Scientist: The target is Immunity protein 22 of a polymorphic toxin system from Actinomycetes.

Target sequence: MGTMVSVRGWLQCDDGQLAQIKEIVEADDPEHTYSGGWAFPARQYNAVRWAFYGGDIRAVSLDWFEERLRQIAQLPASCQDDEYDERPRGLFLVSHDVEGMSEWRVHNGGLAIGLPDGDYHYLDA

Starting nanobody: QWQLVESGGGLVQAGGSLRLSCTASGFTVSDNAMGWYRQTAGNEREWVAFILISGFTLYADSVKGRFTISRDNAKNTVYLQMNSLKPEDTAVYYCAADQDNSNKYSWGQGTPVTVSS

Predicted structure:
Amino acid sequence: MGTMVSVRGWLQCDDGQLAQIKEIVEADDPEHTYSGGWAFPARQYNAVRWAFYGGDIRAVSLDWFEERLRQIAQLPASCQDDEYDERPRGLFLVSHDVEGMSEWRVHNGGLAIGLPDGDYHYLDA
Amino acid sequence: QWQLVESGGGLVQAGGSLRLSCTASGFTVSDNAMGWYRQTAGNEREWVAFILISGFTLYADSVKGRFTISRDNAKNTVYLQMNSLKPEDTAVYYCAADQDNSNKYSWGQGTPVTVSS
């Protein structure tokens, strides 16, 4: 069955992390089948960087996308500061044609997958 | 209790090599993202090299091509092979483990590295 999953979301990071994100998202996708859904805005006035995704992925290939995000979540903080999480953070809404919507949160060095609950304060921590 | 013990630091001449070791207890190294930070006096700890759970390796630009991170799961140990050392590499090197998807690393006590010119 050709079940599709629609993915849209974003990551917030720094310059060094963005360079590594660009490397990670190309892994195991030599034909650009799904990695072409990534967009990287031009440099802004501050040190914050962004990566956005929008695309459809076959359900059988969603594990590839999940692994990209888990690796991104594990990227080291550029400098360690006990008061602030300087690792990548982000939110992806993942709409499965059959199973419905899930929220994929990149936070605290990991990827948390759950049902949408409307609480996004973890992005401010 | 998670513990990390570093060893292998010392005094070396520029252009030389050292191999740092970090042996973990209380957890399995292959289950956690782990790596090395370094710190000079008056500065924050800066990341140097990391090995992700998958085995994917990352390096700061200043060490890329000279340093290699690896792990030995049978010995529950992570290594940092440091080649072509420069005086700018002088620092206390700390092993770090990413603690259970938290906003905390577990740290070793550090191993000093001095690179003389």

Colleague: All structures and binding outcomes here are computed, and none rests on experiment.

Scientist: With each chain numbered sequentially, what does Asn101Tyr do in the binder's CDR3?

Colleague: Predicted binding is weaker. Asn101 only grazes target Asn108, Gly109 and Gly110, and with tyrosine the binder has no reliable pose. A bulky ring may fit poorly there. The starting design remains the running best.

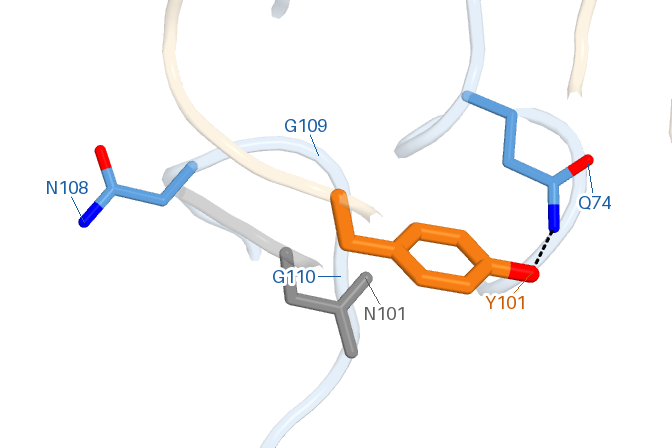
Asn101Tyr near target Asn108, Gly109 and Gly110, with the old side chain gray, the new one orange and target residues blue. Here and below, any dashes link polar atoms that lie close in one sampled model; the text counts only contacts that most of the models share.

Scientist: What about Ile53Ala + Asn101Phe + Tyr105His?

Colleague: Computed binding goes down sharply. Binder Ile53, in CDR2, packs against target Gln74 and hydrogen-bonds to it through its backbone, while Tyr105 rests on target Gln80. Alanine would offer less packing surface, but the variant's placement is uncertain and no single substitution can be blamed.

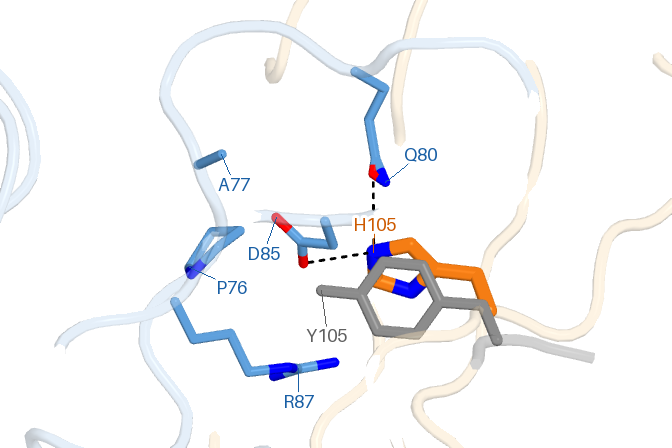
Tyr105His with target Pro76, Ala77 and Gln80.

Scientist: How does Leu58Tyr + Asn101His + Asn103Gly fare?

Colleague: It is predicted to be strongly deleterious. In the running best, Leu58 lies against target Gln20 and Leu75, and Asn103 against target Asp85. Tyrosine might crowd the first patch and glycine loosen CDR3, though no dependable pose emerges to show it.

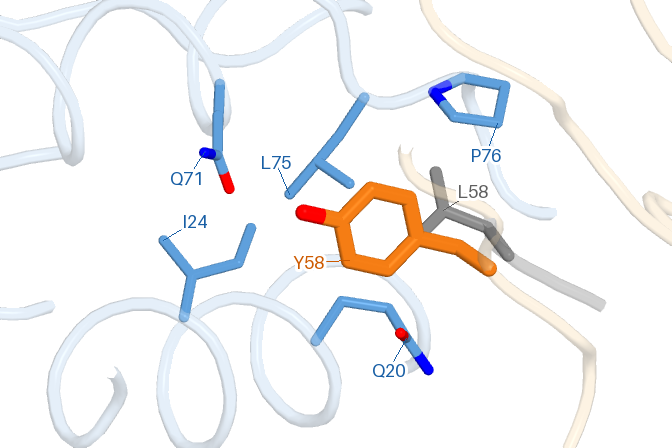
Leu58Tyr with target Gln20, Leu75 and Pro76.

Scientist: And Ala33Leu + Tyr59Asn + Ser102Phe?

Colleague: Predicted binding is much weaker. Binder Ala33, in CDR1, touches target Gln74, Tyr59 brushes target Gln20, and the Ser102 backbone hydrogen-bonds to target Arg87. Two small side chains become large, which could obstruct a close approach, but the resulting complex is too uncertain to interpret.

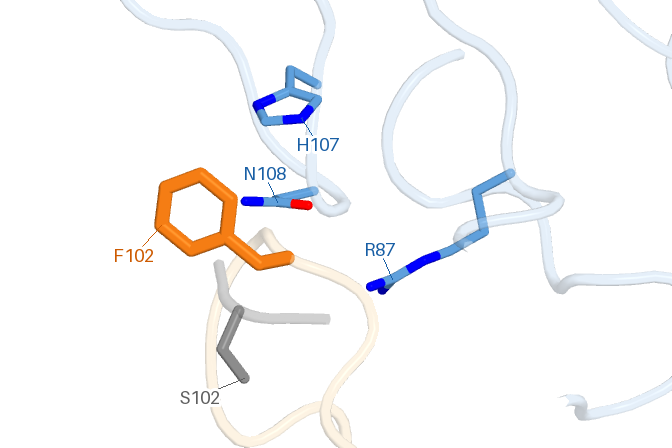
Ser102Phe laid onto the earlier pose, near target Arg87, His107 and Asn108.

Scientist: What happens with Ser54Tyr alone?

Colleague: Computed binding goes down steeply. This CDR2 serine hydrogen-bonds to Gln71 on a target helix, and the variant cannot be placed with confidence. Tyrosine also has a hydroxyl, but carries it much farther out, probably too far to keep that bond.

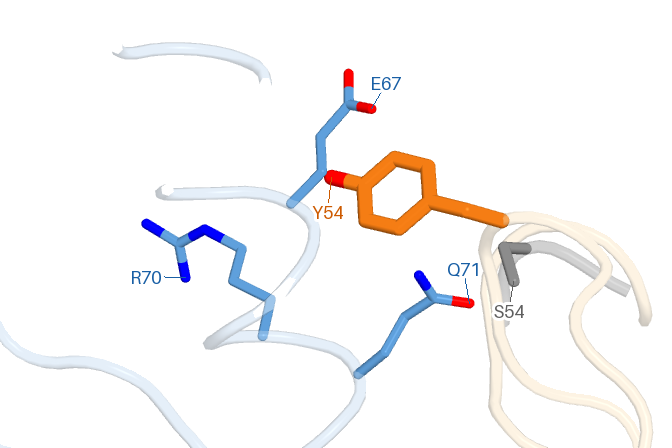
Ser54Tyr with target Glu67, Arg70 and Gln71.

Scientist: What does Asn103Asp do?

Colleague: It is predicted to be beneficial, and gives the new running best. Binder Asn103 packs against target Asp85, whereas the aspartate only skims target Asp85, Arg87 and Asn108. A negative charge might suit the nearby arginine, but an acid is close too, so the contacts do not clearly explain the gain.

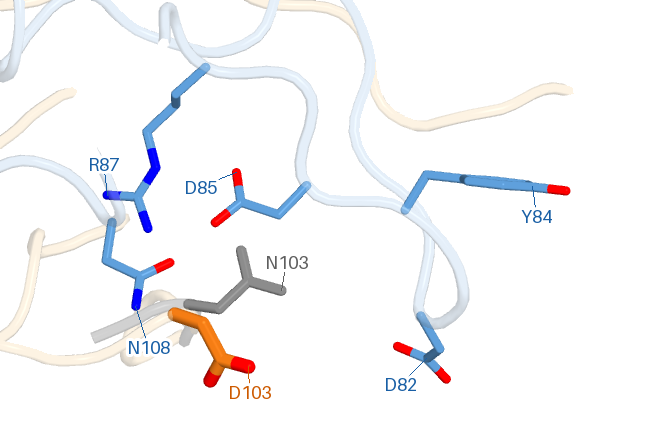
Asn103Asp with target Asp85, Arg87 and Asn108.

Scientist: On that background, how does Tyr105Gly fare?

Colleague: Predicted binding is far weaker. Binder Tyr105 now hydrogen-bonds to the backbone of target Ala77 and lies against target Gln80 and Arg87. Glycine leaves no credible pose, plausibly because it removes a side chain spanning these loop residues and makes CDR3 more flexible.

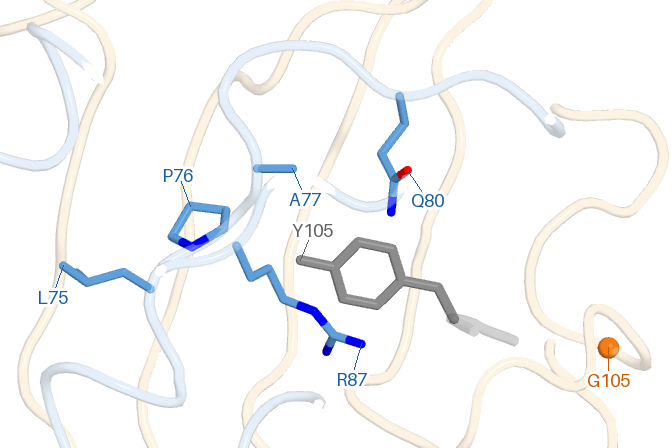
Tyr105Gly laid onto the earlier pose, with target Ala77, Gln80 and Arg87.

Scientist: And Leu58Tyr + Tyr59Leu + Tyr105Ser?

Colleague: The set is predicted to be strongly deleterious. It alters the binder's Leu58 contact with target Gln20 and Leu75, and Tyr59's light touch on that glutamine. Serine also seems too short to replace the Tyr105 ring. Without a trustworthy pose, each substitution's share is unclear.

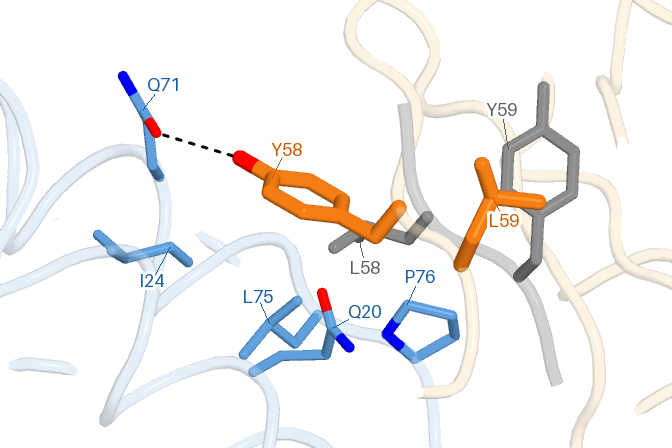
Leu58Tyr + Tyr59Leu with target Gln20, Ile24 and Leu75.

Scientist: What comes of Ser54Asp + Phe56Tyr in CDR2?

Colleague: Computed binding goes up, and both are carried forward. Asp54 keeps the hydrogen bond to target Gln71, Tyr56 keeps the packing against target Ile24, and binder Leu58 gains contact with target Pro76. A short hydrogen-bond acceptor suits a glutamine amide, and a ring suits a hydrophobic isoleucine, but either substitution could account for the gain.

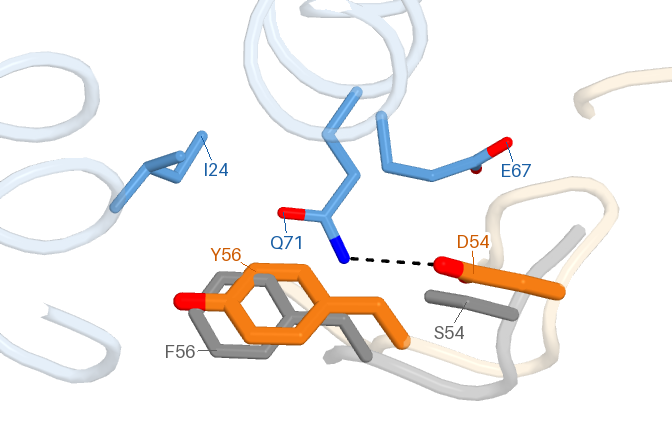
Ser54Asp + Phe56Tyr with target Ile24, Glu67 and Gln71.

Scientist: How about Tyr56Gln + Tyr105Asn?

Colleague: Predicted binding is much weaker. The binder gives up one ring against target Ile24 and another against target Gln80 and Arg87, and its position becomes uncertain. The smaller, polar amides probably cannot supply the same broad packing surfaces.

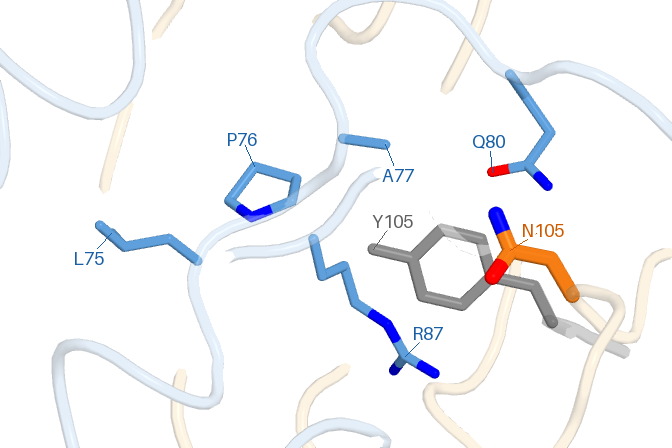
Tyr105Asn laid onto the earlier pose, with target Ala77, Gln80 and Arg87.

Scientist: What does Asp98Leu do in CDR3?

Colleague: It is predicted to be neutral, so the running best stays. Asp98 forms a salt bridge with target Arg87, whereas leucine packs against that arginine and target Pro76. The binder gains backbone hydrogen bonds from Gln99 and Asn101 to target Arg87 and Asn108, respectively. Its Tyr37 also meets target Pro76, while Ala33 loses its packing on target Gln74. These gains and losses seem to cancel.

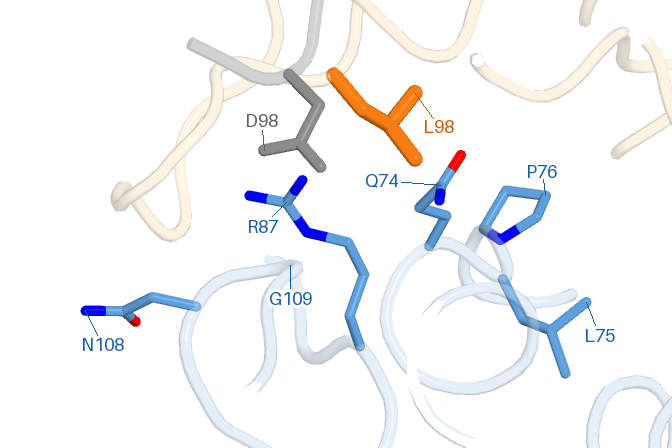
Asp98Leu with target Pro76, Arg87 and Asn108.

Scientist: And Leu58Ile + Asp98Leu + Gln99Arg?

Colleague: Predicted binding is stronger, making this the running best. Ile58 keeps contact with target Leu75 and Pro76 and adds target Gln20. Leu98 again trades the salt bridge for packing, with similar changes around it, and binder Tyr105 reaches target Asp85. The backbones of Leu98 and Arg99 both hydrogen-bond to target Arg87, where Gln99 had no steady partner. Since Asp98Leu alone is neutral, the gain probably needs at least one of its companions.

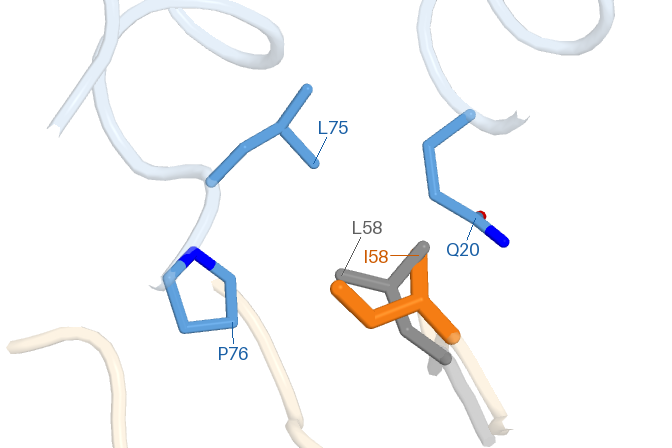
Leu58Ile with target Gln20, Leu75 and Pro76.

Scientist: What happens with Asp54Ser + Asp103Asn?

Colleague: Computed binding goes down sharply, and the contacts do not explain it. Binder residue 54 still hydrogen-bonds to target Gln71, and residue 103 still grazes target Asp85, Arg87 and Asn108. Both substitutions remove a negative charge, so longer-range electrostatics may matter.

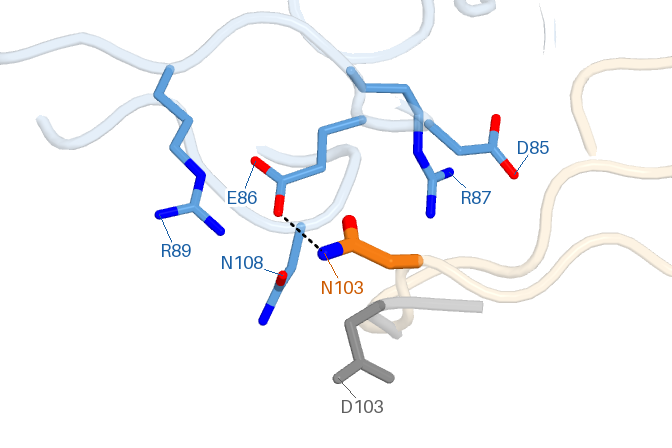
Asp103Asn with target Asp85, Arg87 and Asn108.

Scientist: What about Tyr105His alone?

Colleague: It is predicted to be beneficial and joins the running best. Tyrosine hydrogen-bonds to the target's Ala77 backbone and packs on its Gln80 and Asp85. With histidine the pose shifts, and the smaller ring sits on target Pro76. Binder Asp100 gains a backbone hydrogen bond with target Ala77 and a salt bridge with target Arg87, while Asn101 bonds to the target's Asp85 backbone. These links may outweigh the contacts that framework Tyr37 loses with target Pro76, Ala77 and Gln80. The same substitution belongs to the deleterious set in round two, so a group's result need not hold for each member.

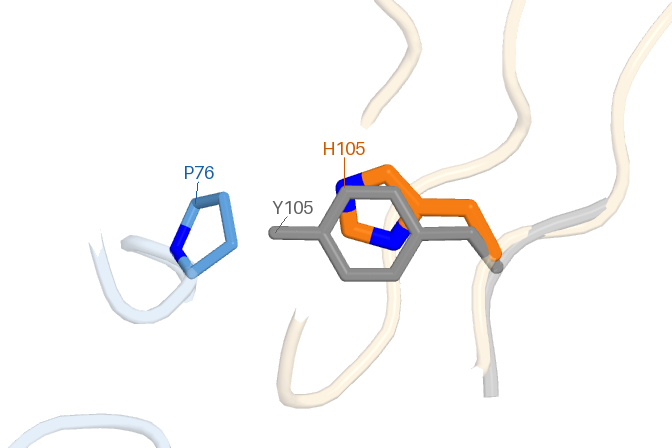
Tyr105His beside target Pro76, with the old binder laid onto the new pose.

Scientist: How does Asn101Lys fare?

Colleague: Predicted binding is far weaker. The binder's asparagine hydrogen-bonds to the backbone of target Asp85, whereas lysine merely rests against that residue. A positive charge looks attractive beside an acid, but no salt bridge appears, and the short amide seems the better fit.

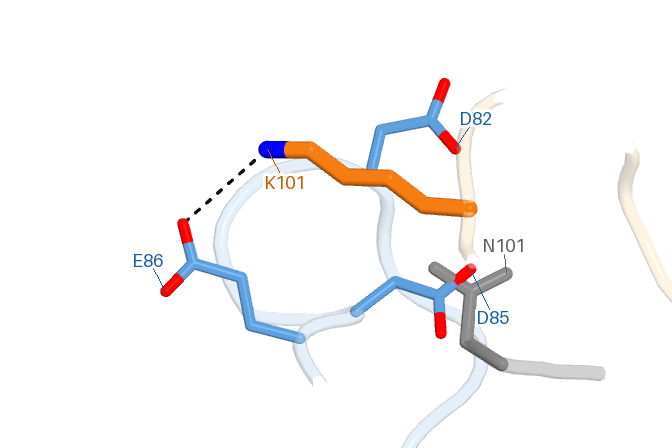
Asn101Lys near target Asp82, Asp85 and Glu86, with the old binder laid onto the new pose.

Scientist: And Leu52Thr + Tyr56Gly + Leu98Asn?

Colleague: Together they are predicted to be strongly deleterious. Binder Leu52 packs against target Gln71 and Gln74, Tyr56 against target Ile24, Ala27 and Gln71, and Leu98 against target Pro76. The variant has no convincing pose, perhaps because nonpolar surface is stripped from CDR2 and CDR3 at once.

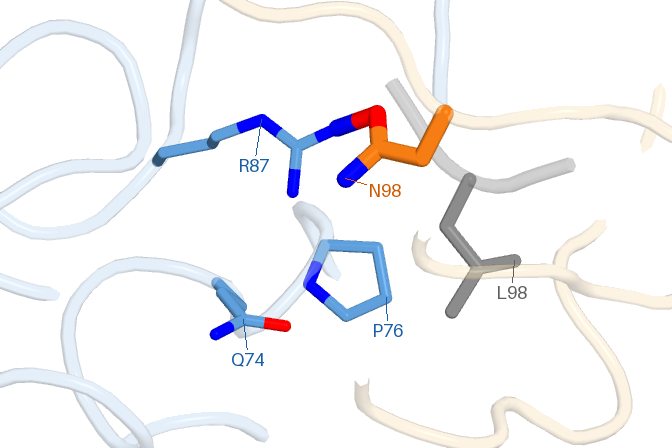
Leu98Asn with target Gln74, Pro76 and Arg87.

Scientist: What does Ala33Val + Tyr56Asp do?

Colleague: Computed binding goes down a long way, and the pose is different. Valine packs against target Gln74, which alanine only brushes. Asp56 hydrogen-bonds to target Gln71 but gives up the ring's packing on target Ile24 and Ala27. Uncovering that hydrophobic patch is a plausible cost, though valine may contribute.

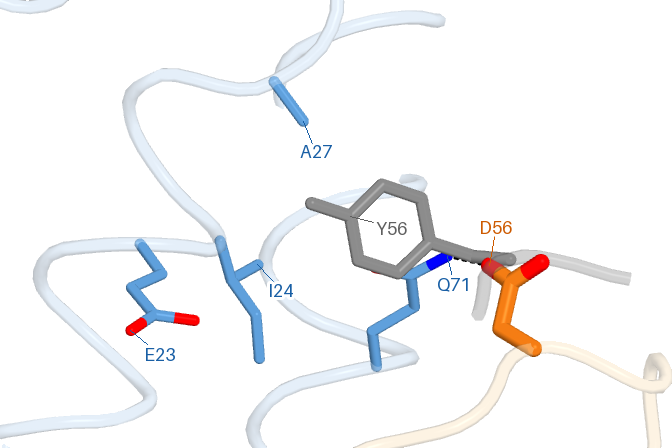
Tyr56Asp with target Ile24, Ala27 and Gln71.

Scientist: Which design is best overall?

Colleague: The one from round fourteen, carrying Ser54Asp + Phe56Tyr + Leu58Ile + Asp98Leu + Gln99Arg + Asn103Asp + Tyr105His. Its predicted binding is far stronger than the starting design's, and its interface is modelled with confidence.

Final sequence: QWQLVESGGGLVQAGGSLRLSCTASGFTVSDNAMGWYRQTAGNEREWVAFILIDGYTIYADSVKGRFTISRDNAKNTVYLQMNSLKPEDTAVYYCAALRDNSDKHSWGQGTPVTVSS

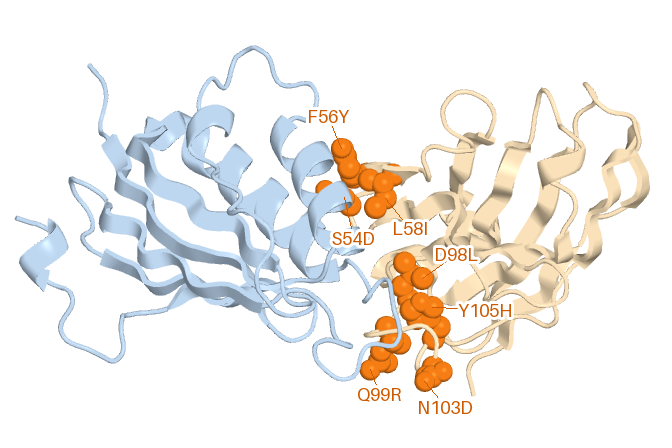
The whole final complex, with the target pale blue, the binder pale orange and side chains that differ from the start as orange spheres.

Scientist: So what does this target want from a binder?

Colleague: Along the target's helices, the predictions favor hydrophobic CDR2 side chains: Leu52 and Ile53 at target Gln74, an aromatic residue 56 over target Ile24, and an aliphatic residue 58 joining framework Trp47 at target Gln20. They also favor a short polar residue 54, aspartate in the best design, bonding to target Gln71. Framework Lys64 adds a salt bridge to target Glu23.

Along the target's loops, they favor binder Phe50, Leu98 and His105 around target Pro76, Asp100 paired with target Arg87, Asn101 bonding to the target's Asp85 backbone, and Asp103, which ends up against target Gln80.

They disfavor tyrosine at binder position 54, tyrosine or lysine at 101, glycine at 105, and removing the acids at 54 and 103 together. Every variant lacking a ring at 56 or 105 also has much weaker predicted binding, although the evidence at 56 comes only from combined substitutions.